The target was the antitoxin Xre/MbcA/ParS-like toxin-binding domain-containing protein of Deinococcus hopiensis, possibly a single domain of it.

Target sequence: MRENKDLNPVKLAALLGMSVAELAQAVGSDAAVLQRESATISDLQSKLHPVAMLAHTLTQQLGSPESVRLWLRLPNAELDGLLPITFVLEGHAKDLEPLVRLSAEGVFS

Starting nanobody, numbered sequentially along the chain: QVQLVESGGGLVQVGGSLRLSCVVSGSTVNSPYMGWYRQAPGKRREMVADILIRSNIKYAGSVKGRFTISRDNAKKTSYLQMNNVKPEDTGVYYCRLGRRPPYWGQGTQVTVSS

Folding the sequences together gives this model.
């Protein structure tokens, strides 16, 4: 279930087991900008959206923050053994969305 | 230290083929993104092709249908197959690993002669 229109970057980072600095890297922003209470600038929310969508999908599929953090940090055969978290950090979170259903279910192989 | 080494450049005749290789060595940096860029004399460096893992591939319009990018993650190697080369393909070709931060090789010269 998607949050309201004003995504909370600190809570998002915590859910994914990332520092605010790592989330800033992932979305191409400054950590200081993400930590401000008024981080509601449309551009920032747009940059956060792919990561937030991935976090929502993972939570729905895996059921807990601990499982989400673990999944992001385990080698993934569908990613040629790469860690899903490296996709997030490099700004490729949207490319993981289709894969998450396959990996979480273990059926599609 | 991450080190990218390009090879396979050289002189090739118009209409010919050349295969470039880029081997990543050093640290444990494993990025889903690899790319090839080129720079002609007096021009800015431009993207030629990139690949996200094995299959999410983009090409510059000027090379689409003639060049093919691929990668072998086990060997930490990217390839650029250049077919039907044209004079405008002349330049220094650079391998790129990653997006944030990017790592670059030193480049390999490709010269297309008539």
């Amino acid at each position: 279930m998607r949050e309201n229109k004003d995504l909370n970057p600190v809570k998002l980072a915590a859910l994914l087991g990332m520092s605010v600095a790592e989330l800033a890297q992932a979305v191409g922003s400054d950590a200081a900008v993400l930590q401000r209470e008024s981080a509601t600038i449309s551009d920032l929310q747009s940059k956060l959206h792919p990561v937030a969508m991935l976090a929502h999908t993972l939570t729905q599929q895996l059921g807990s923050p601990e499982s989400v953090r673990l999944w992001l940090r385990l080698p993934n055969a569908e990613l040629d053994g790469l860690l899903p978290i490296t996709f997030v950090l490099e700004g490729h979170a949207k490319d993981l969305e289709p894969l998450v259903r396959l990996s979480a279910e273990g059926v599609f192989s | 230290q991450v080190q990218l080494v390009e090879s396979g450049g050289g002189l090739v005749q118009v209409g010919g083929s050349l295969r470039l290789s880029c081997v990543v060595s050093g640290s444990t940096v494993n990025s889903p993104y690899m790319g090839w860029y080129r720079q002609a004399p007096g021009k800015r460096r431009e993207m030629v092709a990139d690949i996200l893992i094995r299959s999410n591939i983009k090409y510059a319009g000027s090379v689409k249908g003639r060049f093919t990018i691929s990668r072998d993650n086990a060997k930490k190697t990217s390839y650029l197959q250049m077919n039907n080369v044209k004079p405008e393909d002349t330049g220094v070709y650079y391998c790129r690993l990653g997006r944030r931060p990017p790592y670059w090789g030193q480049g390999t010269q490709v010269t297309v002669s008539s």

All structures were computed, and each swap's effect was inferred from a model's assessment of the interface rather than measured.

The first step, P101→N in the binder's CDR3, ranked about level with the starting design, which remained the reference. The proline had no lasting contact with the target, whereas the asparagine lay against target Q25 and hydrogen-bonded to it. Binder R100 traded its backbone bond to target Q25 for one to E90, and binder S31 lost its bond to that glutamate, so gains and losses may have cancelled.

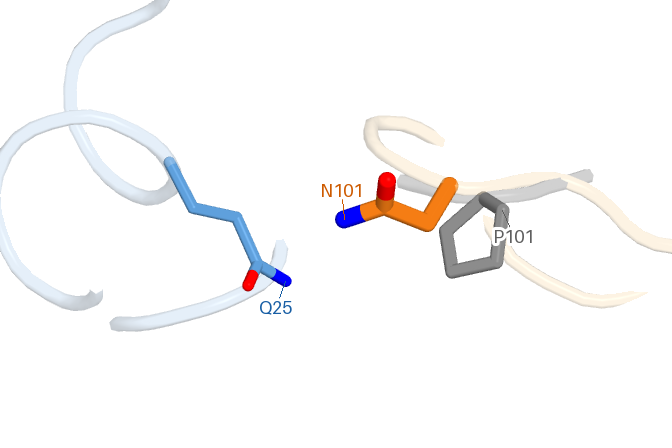
P101→N beside target Q25, with the old side chain in gray, the new one in orange and target residues in blue. Only one of the repeated predictions is pictured each time, with dashes for its possible hydrogen bonds; the text counts only contacts that most of the models share.

N56→G, in CDR2, was predicted to be harmless but no improvement, and was not kept. The asparagine had only grazed target D95, and the glycine made no persistent contact. Binder L52 also lost touch with that aspartate. The side chain of N56 apparently contributed little.

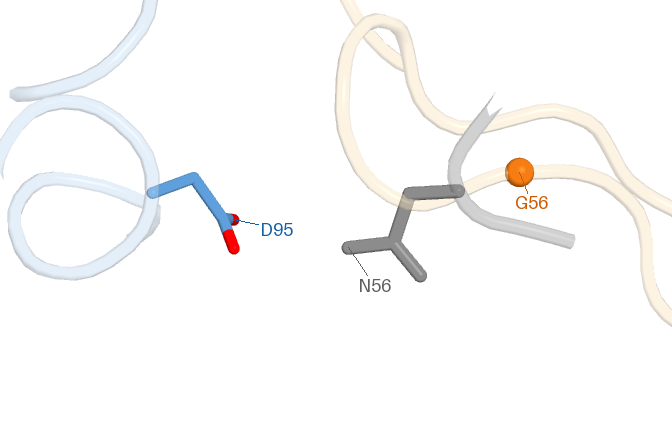
N56→G near target D95.

The double swap P32→L/N56→Y ranked lower than the reference. In CDR1, P32 had rested against target F87 and E90, while N56 sat at the edge of the contact. The model could not place this variant reliably. Either larger side chain might have crowded the interface, and this step could not separate them.

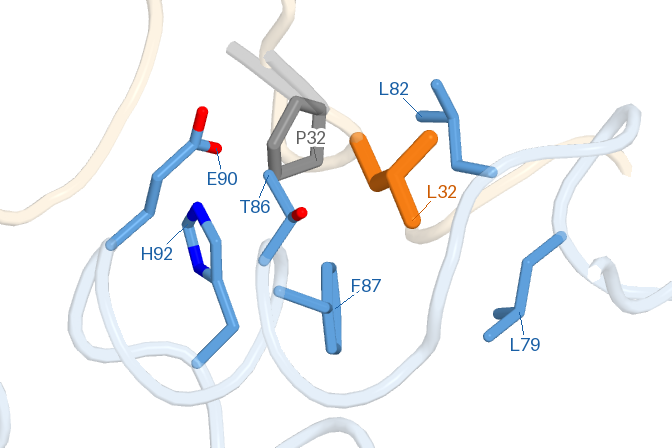
P32→L with target L79, L82, T86, F87, E90 and H92.

L52→D, in CDR2, was expected to reduce affinity. The leucine had lain against target F87, H92 and D95, and with aspartate no dependable binding geometry emerged. A likely cost was putting a negative charge beside both an aromatic ring and another carboxylate.

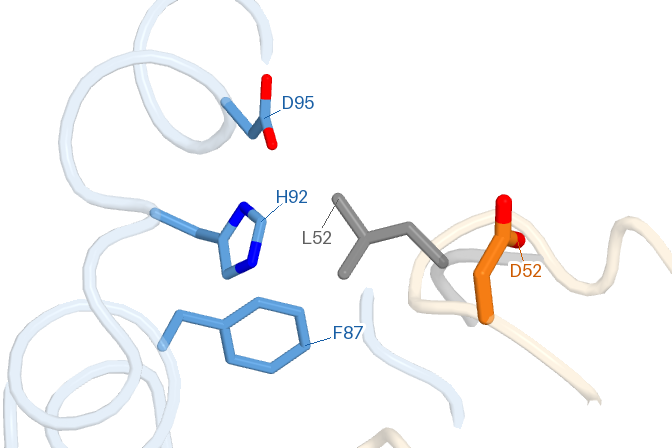
L52→D with target F87, H92 and D95.

The calculation disfavored R54→N, also in CDR2. The arginine had only brushed target E78 and D80, yet its replacement left the docking uncertain. Such light contacts did not explain the result, although a positive charge near two acidic residues may have mattered.

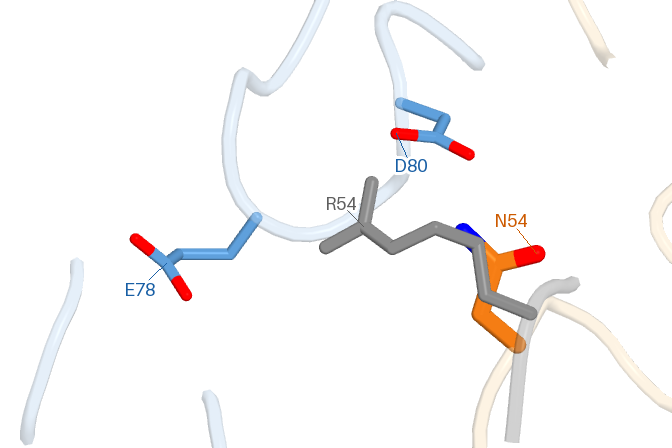
R54→N, laid onto the earlier design's pose, near target E78 and D80.

G98→N, in CDR3, was expected to enhance affinity and became the new reference. The glycine had made only glancing contact with target E90, while N98 hydrogen-bonded through its backbone to target H92. In CDR1, V29 and P32 reached target T86, and Y33 bonded to target D95. In exchange, binder L52 left target H92, and binder R99 lost its bonds to target E90 and G91. The gain may have come from this wider resettling of the loops.

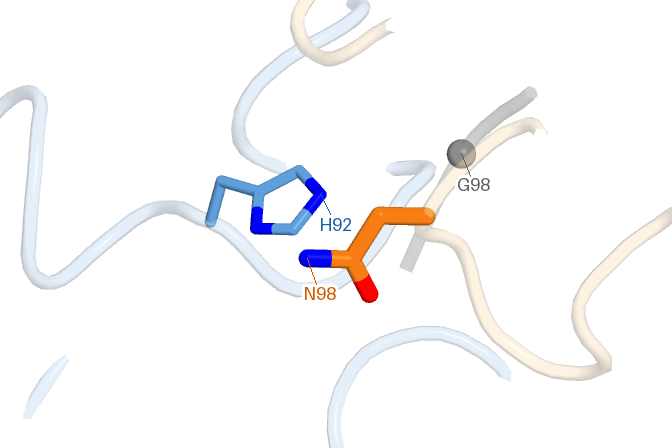
G98→N with target H92, the old binder laid onto the new pose.

The next step, L52→I/P101→R, ranked higher and was carried forward. L52 had been touching target F87, and the isoleucine met target H92 instead. P101 had scarcely reached target Q25, while the arginine lay along it and formed a hydrogen bond. Binder I53 gained contact with target L82 and F87, and binder R54 with target L79, although the CDR1 residues V29, S31 and Y33 each lost an interaction. Closer nonpolar contact through CDR2 was a plausible benefit, but neither swap could be credited alone.

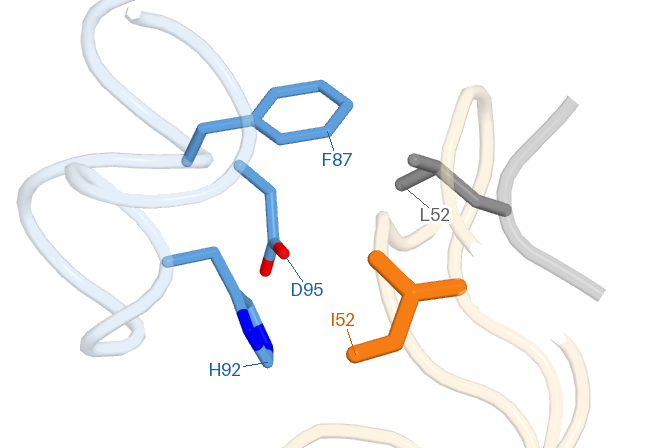
L52→I with target F87, H92 and D95.

Y33→I, in CDR1, was predicted to be very harmful. Both side chains touched target H92, but binder P32 slipped from target L82 and H92 toward E90. Binder R54 left target L79 and formed a salt bridge with D80. The flat tyrosine ring may have supported the neighboring contacts in a way that a short, branched side chain could not.

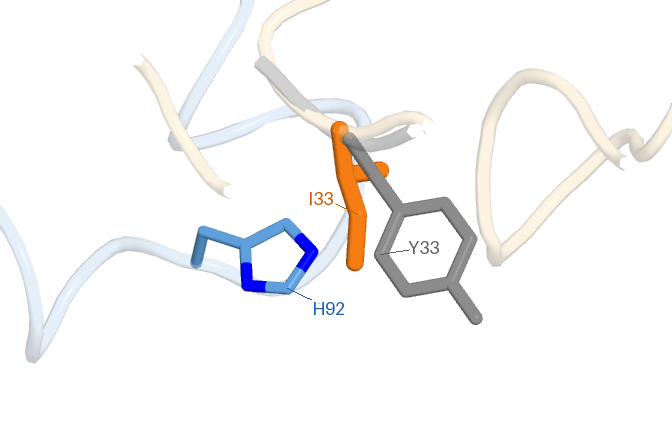
Y33→I beside target H92.

N98→Y ranked far below the reference. The asparagine had by then settled against target E90, and the tyrosine variant had no trustworthy placement on the target. The ring was perhaps too large for this part of CDR3.

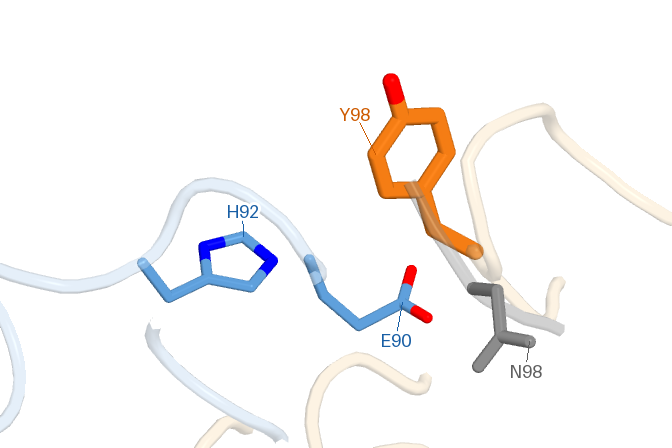
N98→Y with target E90 and H92.

The calculation strongly disfavored P32→M. The proline had nestled among target L82, T86, F87 and H92, and with methionine the model found no convincing complex. As in the earlier variant carrying leucine here, a longer side chain had replaced a compact ring. Proline probably both fitted the space and held CDR1 in shape.

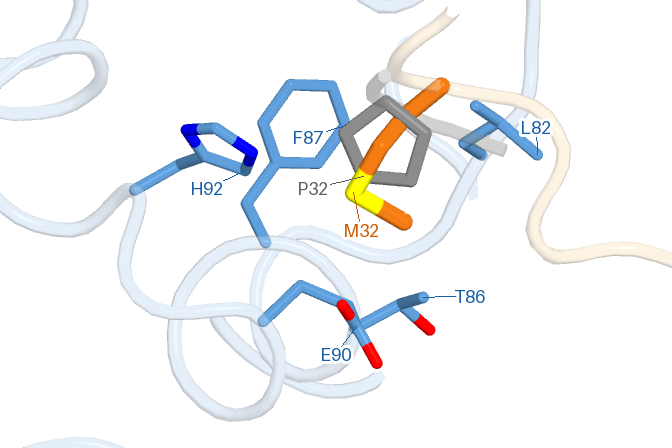
P32→M with target L82, T86, F87, E90 and H92.

R101→K left predicted affinity about unchanged, and the arginine stayed. Lysine kept the contact with target Q25 but lost the hydrogen bond to it, adding a backbone bond to target E90. Binder I52 gained target F87, while binder S55 lost target D95. Together with the earlier asparagine result, this suggested a tolerant position where a bond to target Q25 was not decisive.

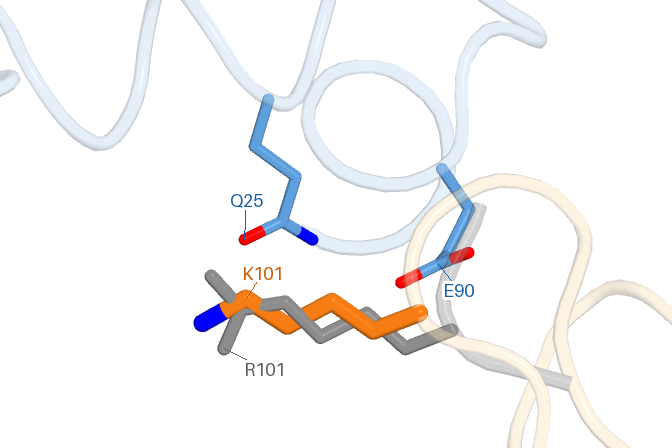
R101→K with target Q25 and E90.

I53→L/R54→F, a pair of CDR2 swaps, was expected to reduce affinity sharply. I53 had covered target L79, L82 and F87, and R54 had lain against target E78 and L79. The variant could not be docked with confidence. Losing the positive charge would fit the earlier R54→N result, but the altered branching at position 53 could also have contributed.

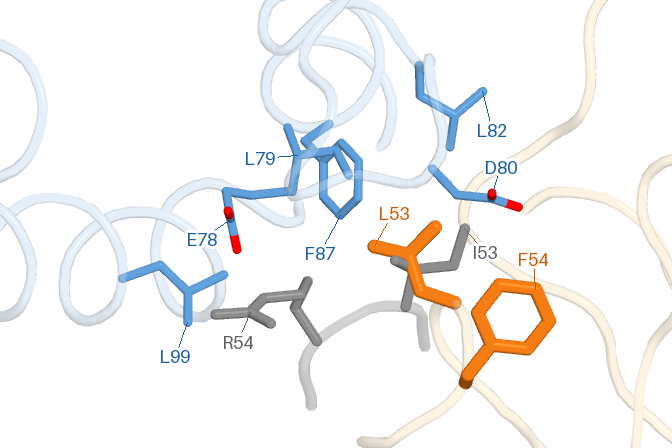
I53→L/R54→F with target E78, L79, D80, L82, F87 and L99.

S55→L, in CDR2, was predicted to be helpful and became the reference. The serine had touched and hydrogen-bonded to target D95. Leucine gave up the bond but stayed against that residue and reached target L79, F87, L96 and L99. Binder I52 gained target F87 and binder R54 formed a salt bridge with target D80, while binder P32 lost target H92. Covering this hydrophobic patch was probably worth more than the serine's polar bond.

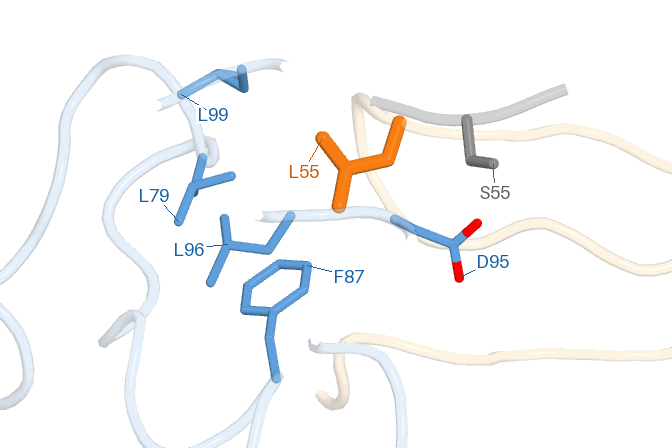
S55→L with target L79, F87, D95, L96 and L99.

The reversion N98→G ranked lower. Contact with target E90 became marginal, and binder P32 picked up target E90 and H92. In CDR2, I52 lost target D95, R54 lost target L79 and L55 lost target L96. This suggested that N98 helped to seat the binder well beyond its own loop.

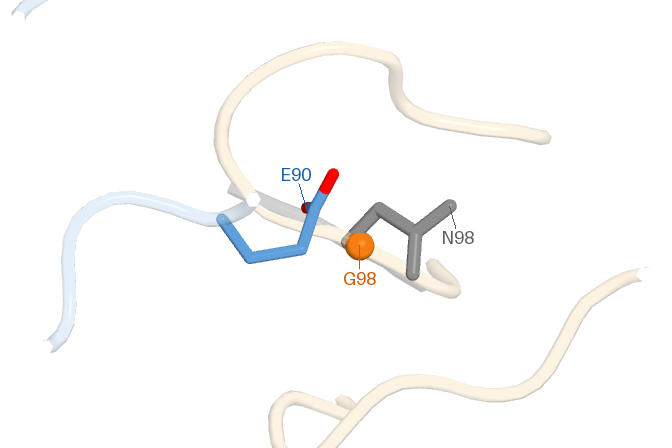
N98→G beside target E90.

I53→T was predicted to be harmless, though without benefit, so isoleucine was retained. It had touched target D80, L82 and F87. Threonine kept F87, lost L82 and hydrogen-bonded to D80, while binder P32 regained target H92. Both side chains branch at the beta carbon, and that shared shape may have let a polar bond stand in for some nonpolar contact.

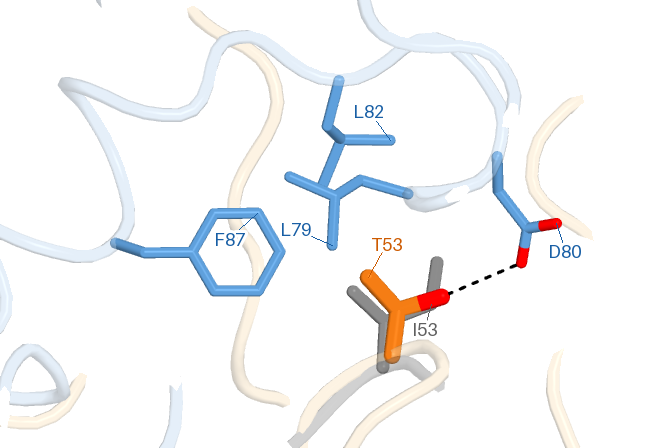
I53→T with target L79, D80, L82 and F87.

N98→S was strongly disfavored by the calculation. Serine hydrogen-bonded to target E90, where asparagine had simply rested against it, and binder R54 gained a bond to the backbone of target E78. However, binder L55 withdrew from target L96 and L99, and binder R100 from target G91. The new bonds apparently did not make up for the looser fit, although the contacts did not explain why serine fared worse than glycine.

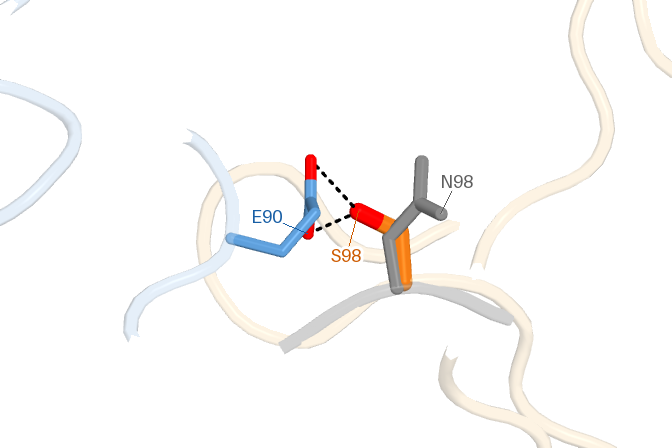
N98→S beside target E90.

V29→D/N98→G was expected to reduce affinity. Neither valine nor aspartate at this CDR1 position held a steady target contact, and G98 again only skimmed target E90. Binder P32 exchanged target L82 for H92, and binder L55 lost target L96 and L99. Since N98→G alone had also ranked lower, it could account for the decline, with no clear effect from the aspartate.

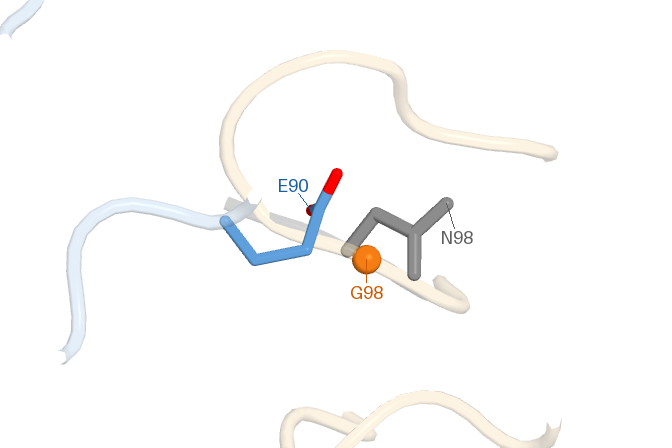
N98→G near target E90.

I52→Q ranked far lower than the reference. The isoleucine had fitted against target F87, H92 and D95, and with glutamine the binder's position became unreliable. Aspartate had also been disfavored here, so the site seemed to need a nonpolar side chain rather than merely an uncharged one.

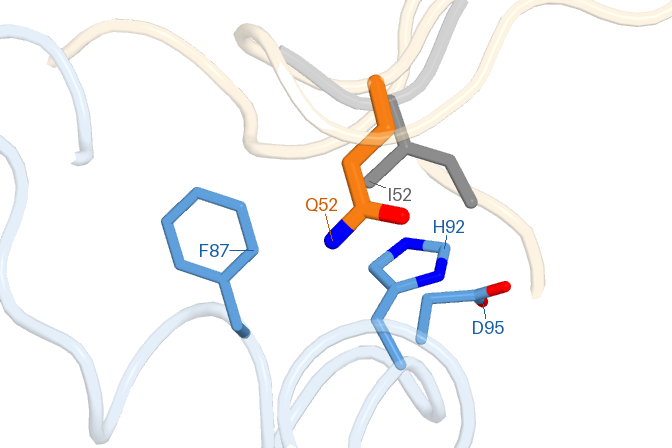
I52→Q, laid onto the earlier design's pose, with target F87, H92 and D95.

The best design overall carried L52→I/S55→L/G98→N/P101→R. It ranked far higher than the start, and its predicted interface was moderately confident.

Final sequence: QVQLVESGGGLVQVGGSLRLSCVVSGSTVNSPYMGWYRQAPGKRREMVADIIIRLNIKYAGSVKGRFTISRDNAKKTSYLQMNNVKPEDTGVYYCRLNRRRPYWGQGTQVTVSS

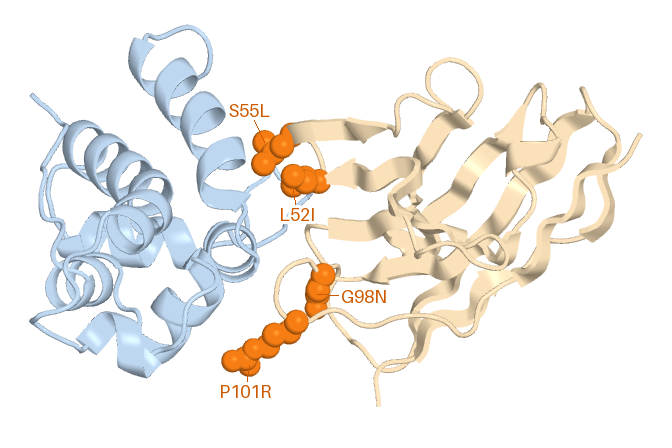
The final complex, with the target in pale blue, the binder in pale orange and the side chains that differ from the start as orange spheres.

The predictions favored a binder that covered the nonpolar surface around target F87 and met the polar residues at its rim. CDR2 supplied most of that cover, with an aliphatic side chain at position 52, isoleucine or threonine at 53, and leucine at 55 reaching target L79, F87, L96 and L99. Arginine was preferred at binder position 54, beside target D80, which also hydrogen-bonded to framework N73. In CDR1, the calculation favored compact P32 against target L82, T86 and F87, and aromatic Y33 against target H92.

In CDR3, asparagine was the best residue tried at position 98, next to target E90. Binder R99 and R100, which were never varied, bonded to the target around E90–G91, and R100 also to the backbone of target Q25 and A26. Binder position 101 accepted either arginine or lysine, and position 56 could do without its side chain. The predictions argued against polar residues at binder position 52, longer side chains at 32, loss of the ring at 33 or the charge at 54, and glycine, serine or tyrosine at 98. They gave little reward for an added hydrogen bond when nonpolar contact was lost with it.